# Fitting a minibinder to a DUF3572 protein

An aspartate sits on one helix of this target, with lysines and isoleucines nearby. The target is a DUF3572 domain-containing protein from unclassified Rhodobacterales, and the binder is an 83-residue minibinder. All structures and binding effects here are computed estimates that only experiments could confirm.

Target sequence: MVFDLASAEILAIKAIDWIAADNELFEIFLGSSGADLNDVKAGAKDNMFLGSVLDFILMDDDWVKAFCESKSFEFNEPFLARQFLPGGDLPNWT

Starting binder: SVRELFREYKEEYRELKKEYSEEEIRKAAEEEGIPFAGDAVNLIDNGIFDEDDFEILERVFGLTEENLLKEISLFKKLKSLPQ

In silico complex, binder last:
Amino acid sequence: MVFDLASAEILAIKAIDWIAADNELFEIFLGSSGADLNDVKAGAKDNMFLGSVLDFILMDDDWVKAFCESKSFEFNEPFLARQFLPGGDLPNWT
Amino acid sequence: SVRELFREYKEEYRELKKEYSEEEIRKAAEEEGIPFAGDAVNLIDNGIFDEDDFEILERVFGLTEENLLKEISLFKKLKSLPQ
């Protein structure tokens, strides 16, 4: 079934919650993005930033699986949600 | 109001997390067919959103008086179990 923008936003905000609940993962996220907590607070209300949160999780299938198990999503849903958020229609390498 | 109920929900959820894991609490709400609003509280507790962001949390997590009351009632039952 096709997700919409609203459901993609919900998933991405829950992804921020999942990352922030793990101190080690949150530090990796902040370090890789160059963001601080204030940037995340502002970004949680910005669909471009929400897309970048999903880009972070999507780099590692184990993170995707853990996120989906924790927040009760199917494994394919983060990939679909990324496409509804700004920047998600760009081609990947593979 | 929904905002006032959400404040009560936050207190009950924070107290319940002292005895139960988030996964246990989420599973209990899912078994009762109640939408889990604890994710909204976690975003506030982690510093990502604050109480001024209530309207966003209300929209994103579908917070209603009916659902918040159901979940608060469930939480009070859970707190009484380990006697």

That aspartate is target D17. Every replacement is made in the binder, and each mutant is built on and compared with the incumbent, the best design so far.

## 1. Position 60

Does V to K at position 60 improve binding? Yes, the prediction improves, and this mutant becomes the incumbent. On helix 4, valine rests against target I10 and I13. Lysine keeps the I13 contact and adds a salt bridge to target E9, so a carbon chain with a charged tip seems to suit this boundary between greasy and acidic surface.

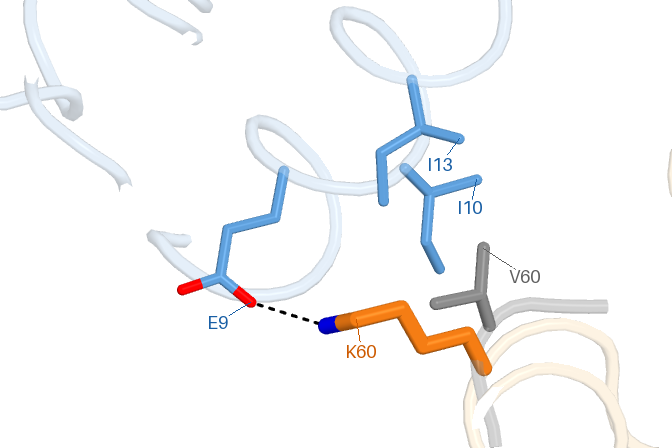
V to K at position 60 beside target E9, I10 and I13, with the old side chain gray, the new one orange and target residues blue. The close-ups each come from a single predicted structure, whose polar contacts are dashed; the text goes by what most predictions agree on, which may be fewer bonds.

## 2. Positions 42 and 56

Before we order N to T at position 42 with I to Y at position 56, do they hurt binding? No, they are predicted to help, and both carry forward. On helix 3, threonine hydrogen-bonds to target D17, which asparagine only grazes. On helix 4, isoleucine touches target K45, while the larger tyrosine also reaches I13. This mutant alone cannot divide the credit.

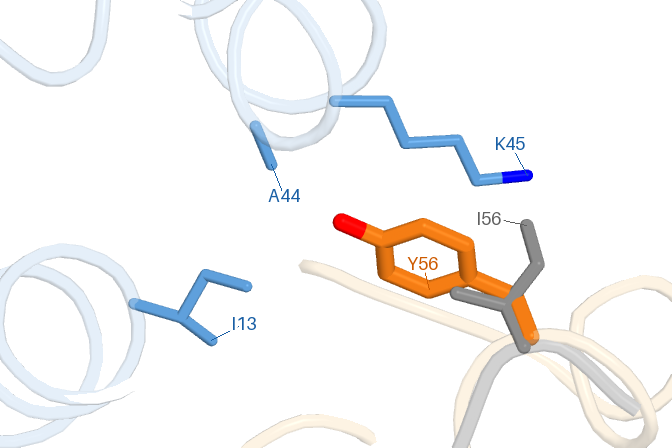
I to Y at position 56, with target I13, A44 and K45.

## 3. Positions 43 and 46

Do L to W at position 43 and N to D at position 46 loosen the hold? Yes, the modelled hold is far weaker, so the incumbent stays. Both sit on helix 3. Leucine touches target I13 and D17; tryptophan extends to I10, and the binder shifts. Asparagine hydrogen-bonds to target D17, whereas aspartate brings a like charge beside it. Bulk, repulsion or both could be responsible.

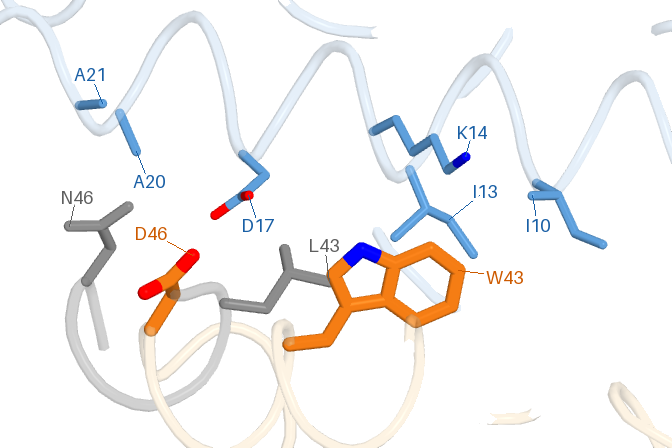
L to W at position 43 and N to D at position 46, with target residues including I10, I13 and D17.

## 4. Position 39

Does D to E at position 39 improve binding? Yes, it is predicted to, and it joins the incumbent. The helix 3 aspartate forms salt bridges with target K14 and K71 but holds its charge near D17. Glutamate keeps the K71 bridge and lies against all three. Its extra carbon may move the charge clear of D17.

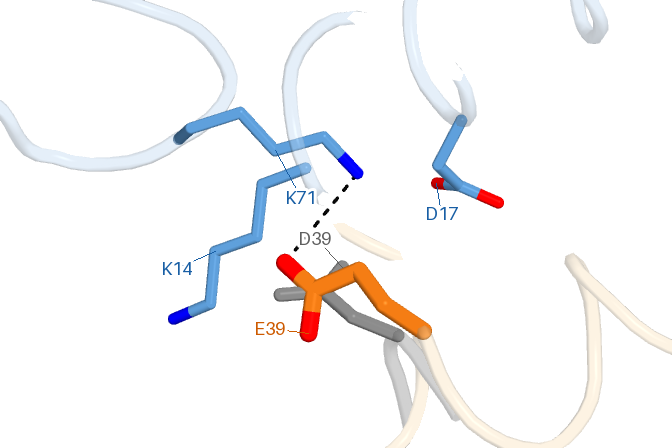
D to E at position 39, with target K14, D17 and K71.

## 5. Positions 26 and 43

Would R to Y at position 26 with L to F at position 43 hurt binding? Yes, predicted binding suffers badly, and neither is kept. The helix 2 arginine touches target K71 and hydrogen-bonds to the S70 backbone, while tyrosine finds no stable partner. Phenylalanine trades leucine's contact with target D17 for I13 and K14. The binder shifts, and either replacement could be the cause.

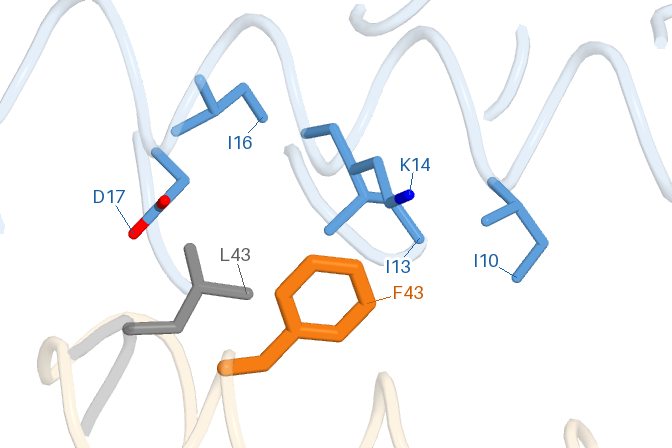
L to F at position 43, with target residues including I13, K14 and D17.

## 6. Positions 22 and 49

May I ask whether E to F at position 22 and F to Y at position 49 weaken the hold? No, the computed hold is about the same, and the incumbent stays. On helix 2, phenylalanine leans on target K71, giving up glutamate's salt bridge but also its like charge near D17. At loop position 49, tyrosine keeps contact with target A44 and hydrogen-bonds to its backbone, but loses K45. Gains and losses may cancel.

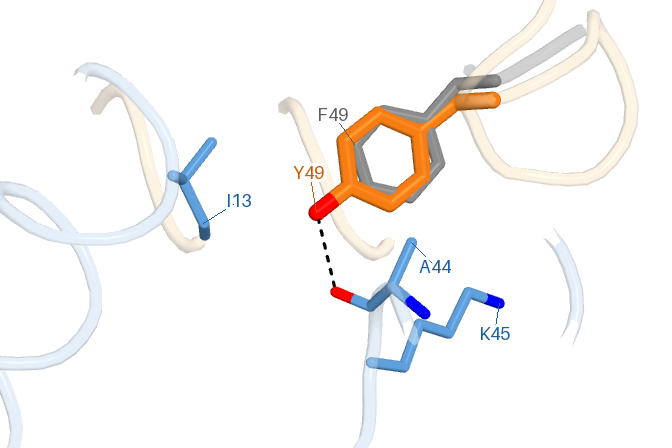
F to Y at position 49, with target I13, A44 and K45.

## 7. Positions 39 and 48

Do E to D at position 39 and I to Y at position 48 improve binding? No, the prediction is far worse, and both are dropped. The binder cannot be placed reliably, so its new contacts are unknown. Earlier designs dock with aspartate at 39, which casts suspicion on tyrosine: it may be too large where the loop's isoleucine meets target I16 and A20.

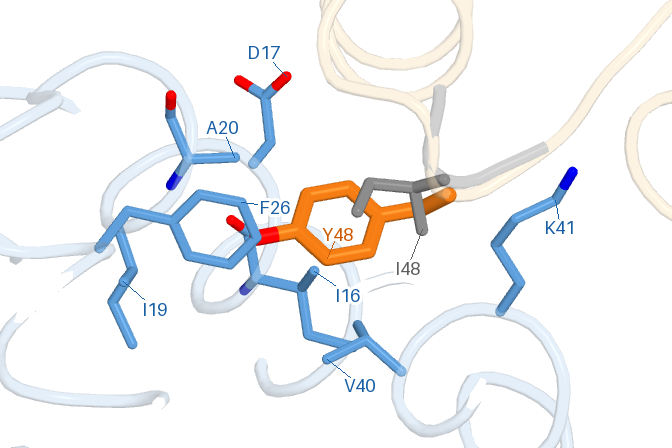
I to Y at position 48, laid onto the earlier design's pose, with target residues including I16, A20 and V40.

## 8. Positions 26 and 60

Before R to K at position 26 and K to Q at position 60 go on the order sheet, do they hurt? Yes, expected binding falls steeply, so we keep neither. Lysine at 26 loses arginine's contacts with target S70 and K71, yet remains near the positive K14. Glutamine at 60 has only a hydrogen bond to target E9, in place of a salt bridge and I13 packing. Either loss could matter.

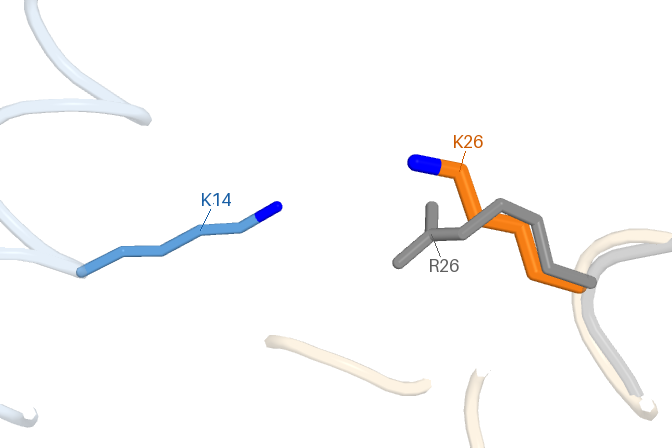
R to K at position 26 near target K14, with the old binder laid onto the new pose.

## 9. Position 30

Does E to D at position 30 reduce the hold? No, the modelled hold is essentially unaffected, and the incumbent stands. The helix 2 glutamate hydrogen-bonds to target S72, which the shorter aspartate hardly reaches. That bond appears dispensable.

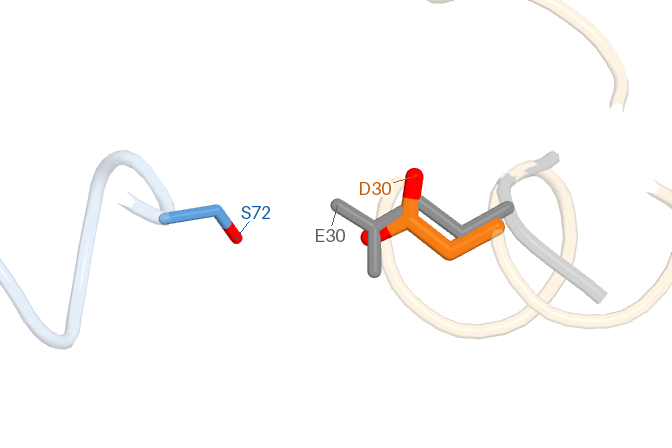
E to D at position 30, with target S72.

## 10. Position 56

Does Y to I at position 56 improve binding? No, predicted binding is much worse, so tyrosine stays. Isoleucine keeps target K45 but loses I13, and the hydrogen bond from binder T42 to target D17 also disappears. This reversal shows that tyrosine matters in its own right, probably by spanning I13 and K45.

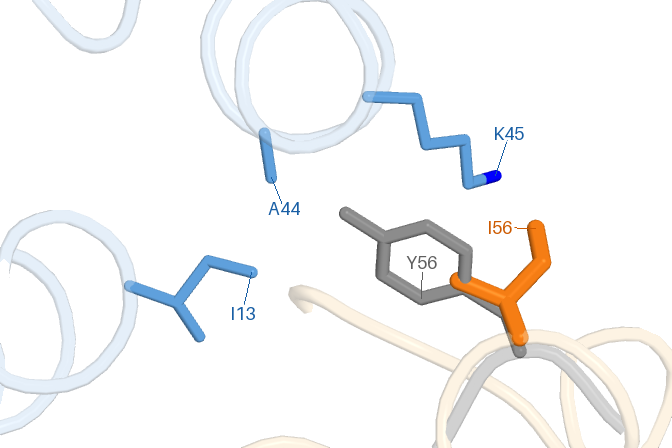
Y to I at position 56, with target I13, A44 and K45.

## 11. Position 53

If we order D to S at position 53, does binding suffer? No, the prediction is essentially neutral, and the incumbent remains. This loop aspartate forms a salt bridge with target K45, and serine substitutes a hydrogen bond. A polar partner seems to be enough.

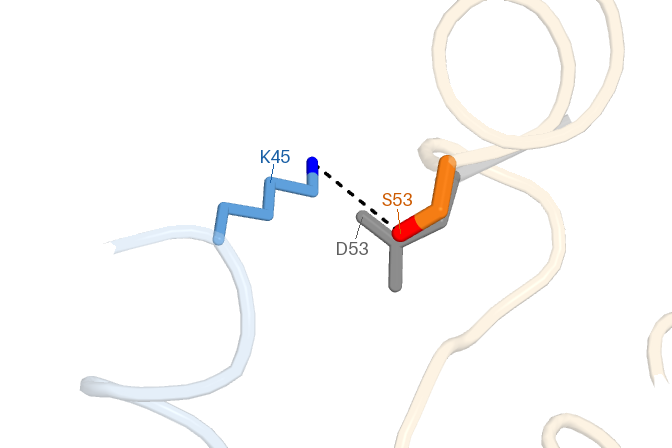
D to S at position 53, with target K45.

## 12. Position 43

Might L to K at position 43 loosen the hold? Yes, the predicted hold is greatly reduced, and leucine stays. Leucine lies against target D17, so a salt bridge looks tempting, but no dependable docked structure emerges. Lysine may be poorly accommodated so close to target I13 and the positive K14.

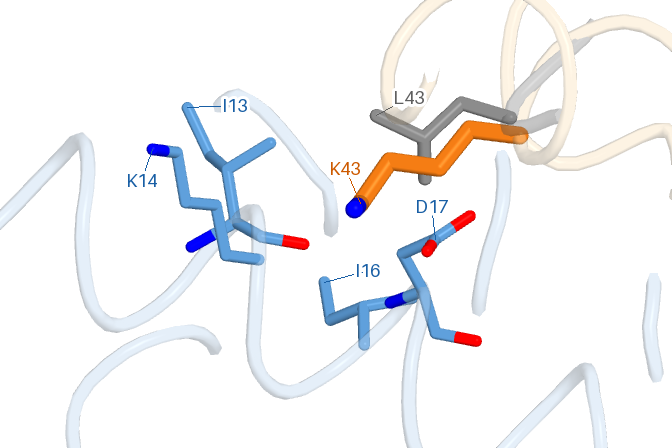
L to K at position 43, laid onto the earlier design's pose, with target I13, K14, I16 and D17.

## 13. Position 26

Does R to F at position 26 improve binding? No, it is roughly neutral in the prediction and is not adopted. Phenylalanine rests on target K71 and S72. It loses arginine's hydrogen bond to the S70 backbone but also removes a positive charge near target K14 and K71, perhaps an even trade.

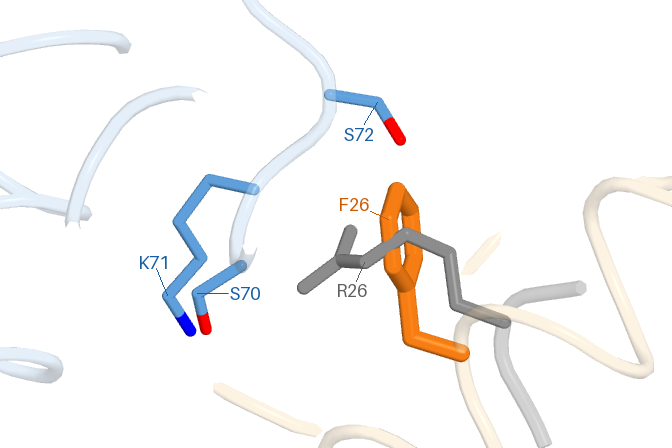
R to F at position 26, with target S70, K71 and S72.

## 14. Position 43

Before we order L to F at position 43 alone, does it hurt? Yes, computed binding suffers heavily, and the incumbent stays. The ring again leaves target D17 for I13 and K14, and binder R26 loses target S70 and K71. This replacement could explain mutant 5 by itself, and its bulk may disturb how the binder sits.

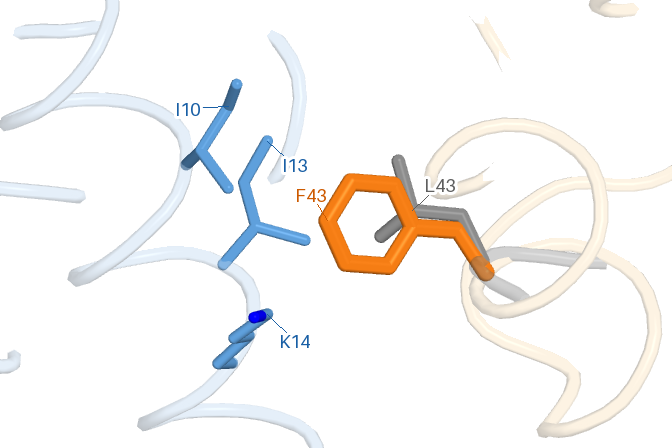
L to F at position 43 near target I10, I13 and K14, with the old binder laid onto the new pose.

## 15. Position 39

Does E to H at position 39 weaken the hold? Yes, the modelled hold is much weaker, so glutamate remains. Histidine hydrogen-bonds to target D17 and K71, but gives up the K71 salt bridge and the K14 contact. Hydrogen bonds apparently cannot replace a negative charge between these lysines.

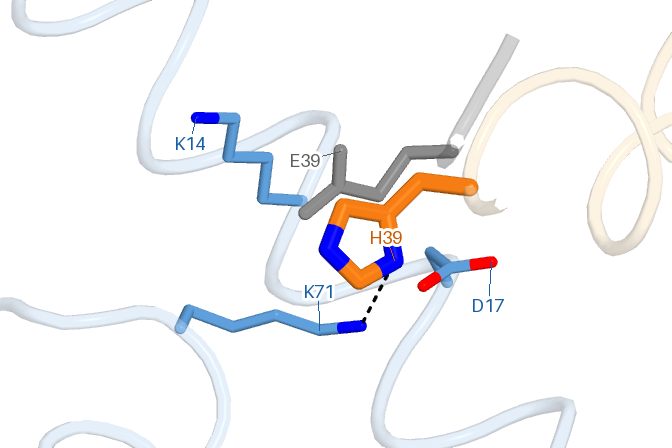
E to H at position 39, with target K14, D17 and K71.

## 16. Position 53

Does D to I at position 53 improve binding? No, predicted binding is far worse, and aspartate stays. Isoleucine only brushes target K45, and binder F49 loses that lysine too. Since serine is tolerated, the likely problem is a greasy, branched side chain with no polar group to offer.

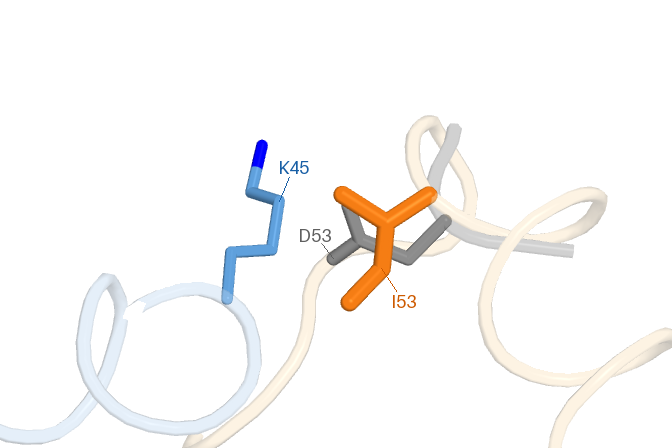
D to I at position 53, with target K45.

## 17. Position 48

Would putting I to E at position 48 on the order sheet hurt binding? Yes, the prediction drops sharply, and isoleucine is retained. The mutant has no trustworthy placement on the target. Isoleucine nestles against target I16 and A20, an oily surface where burying a charge is probably costly.

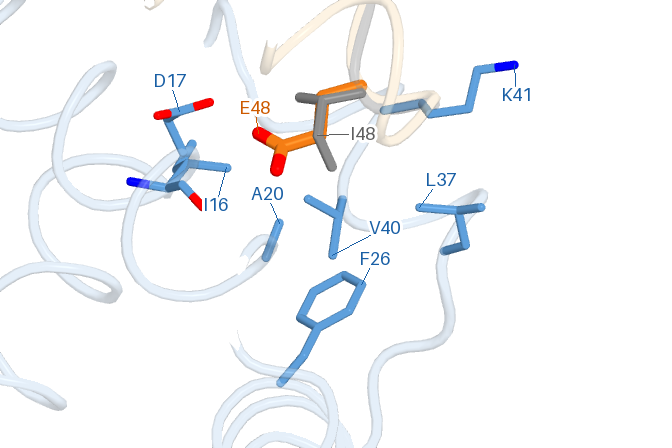
I to E at position 48, laid onto the earlier design's pose, with target residues including I16, A20 and V40.

## 18. Position 60

May I ask whether K to Y at position 60 reduces the hold? Yes, the expected hold is far weaker, so lysine stays. Tyrosine lies against target I10 and I13, as the original valine does, and forfeits the E9 salt bridge. Both comparisons suggest that the charge pair is worth more than extra hydrophobic contact.

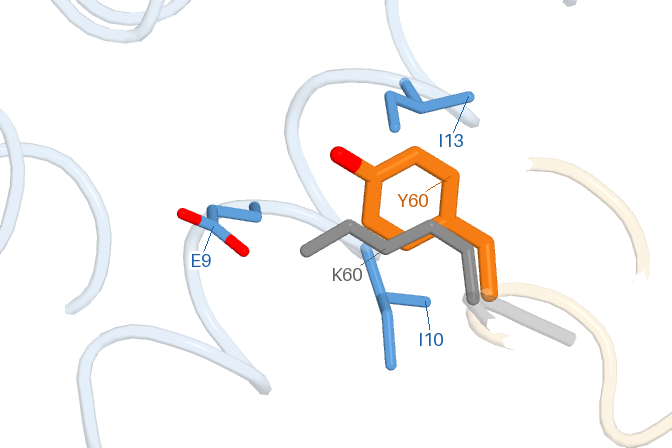
K to Y at position 60, with target E9, I10 and I13.

## 19. Positions 39 and 61

Do E to T at position 39 and F to N at position 61 improve binding? No, the prediction is much worse, and neither is kept. Threonine removes the charge facing target K71, and asparagine removes the helix 4 ring resting on target I13. With no reliable docked structure, their effects cannot be separated.

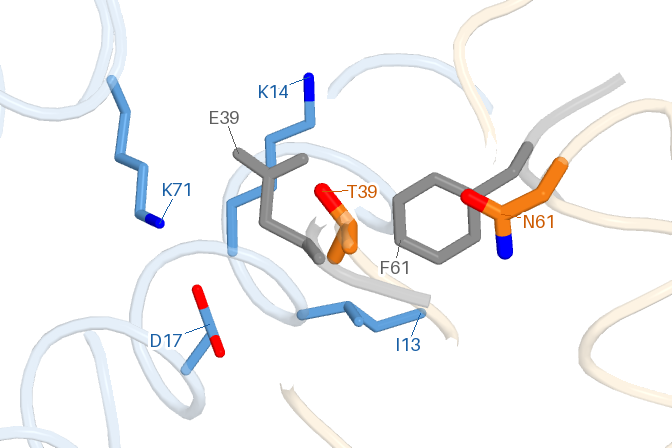
E to T at position 39 and F to N at position 61, with target I13, K14, D17 and K71.

## What this target wants

The best design is mutant 4, which carries E39, T42, Y56 and K60. Its predicted binding is far better than that of the starting binder, and its interface is modelled with confidence.

Final binder: SVRELFREYKEEYRELKKEYSEEEIRKAAEEEGIPFAGEAVTLIDNGIFDEDDFEYLERKFGLTEENLLKEISLFKKLKSLPQ

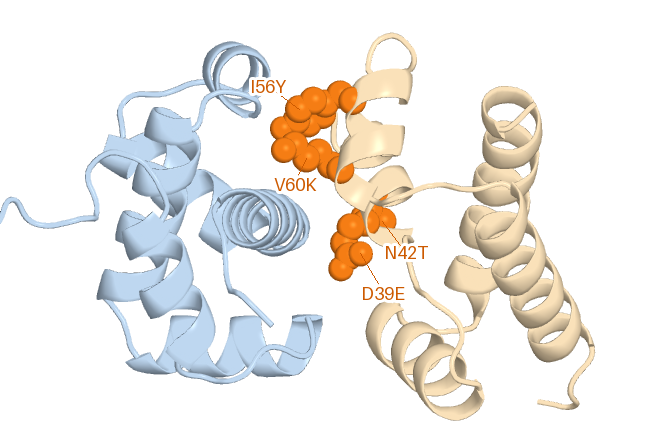
The final complex, with the target pale blue, the binder pale orange and side chains that differ from the start as orange spheres.

The predictions favor a hydrophobic middle flanked by matched charges. In the middle, binder L43 lies against target D17, I48 covers I16 and A20, and Y56 spans I13 and K45. On the flanks, they favor glutamate at 39 for target K71 and lysine at 60 for target E9. Binder T42 bonds to target D17 and F61 rests on I13, though neither is tested alone.

There is more latitude elsewhere. Position 53 accepts aspartate or serine as a polar partner for target K45, position 26 takes arginine or phenylalanine, and position 30 takes either acid.

The predictions argue against an aromatic ring or lysine at 43, an acid at 48, isoleucine at 53 or 56, and giving up the charge at 39 or 60.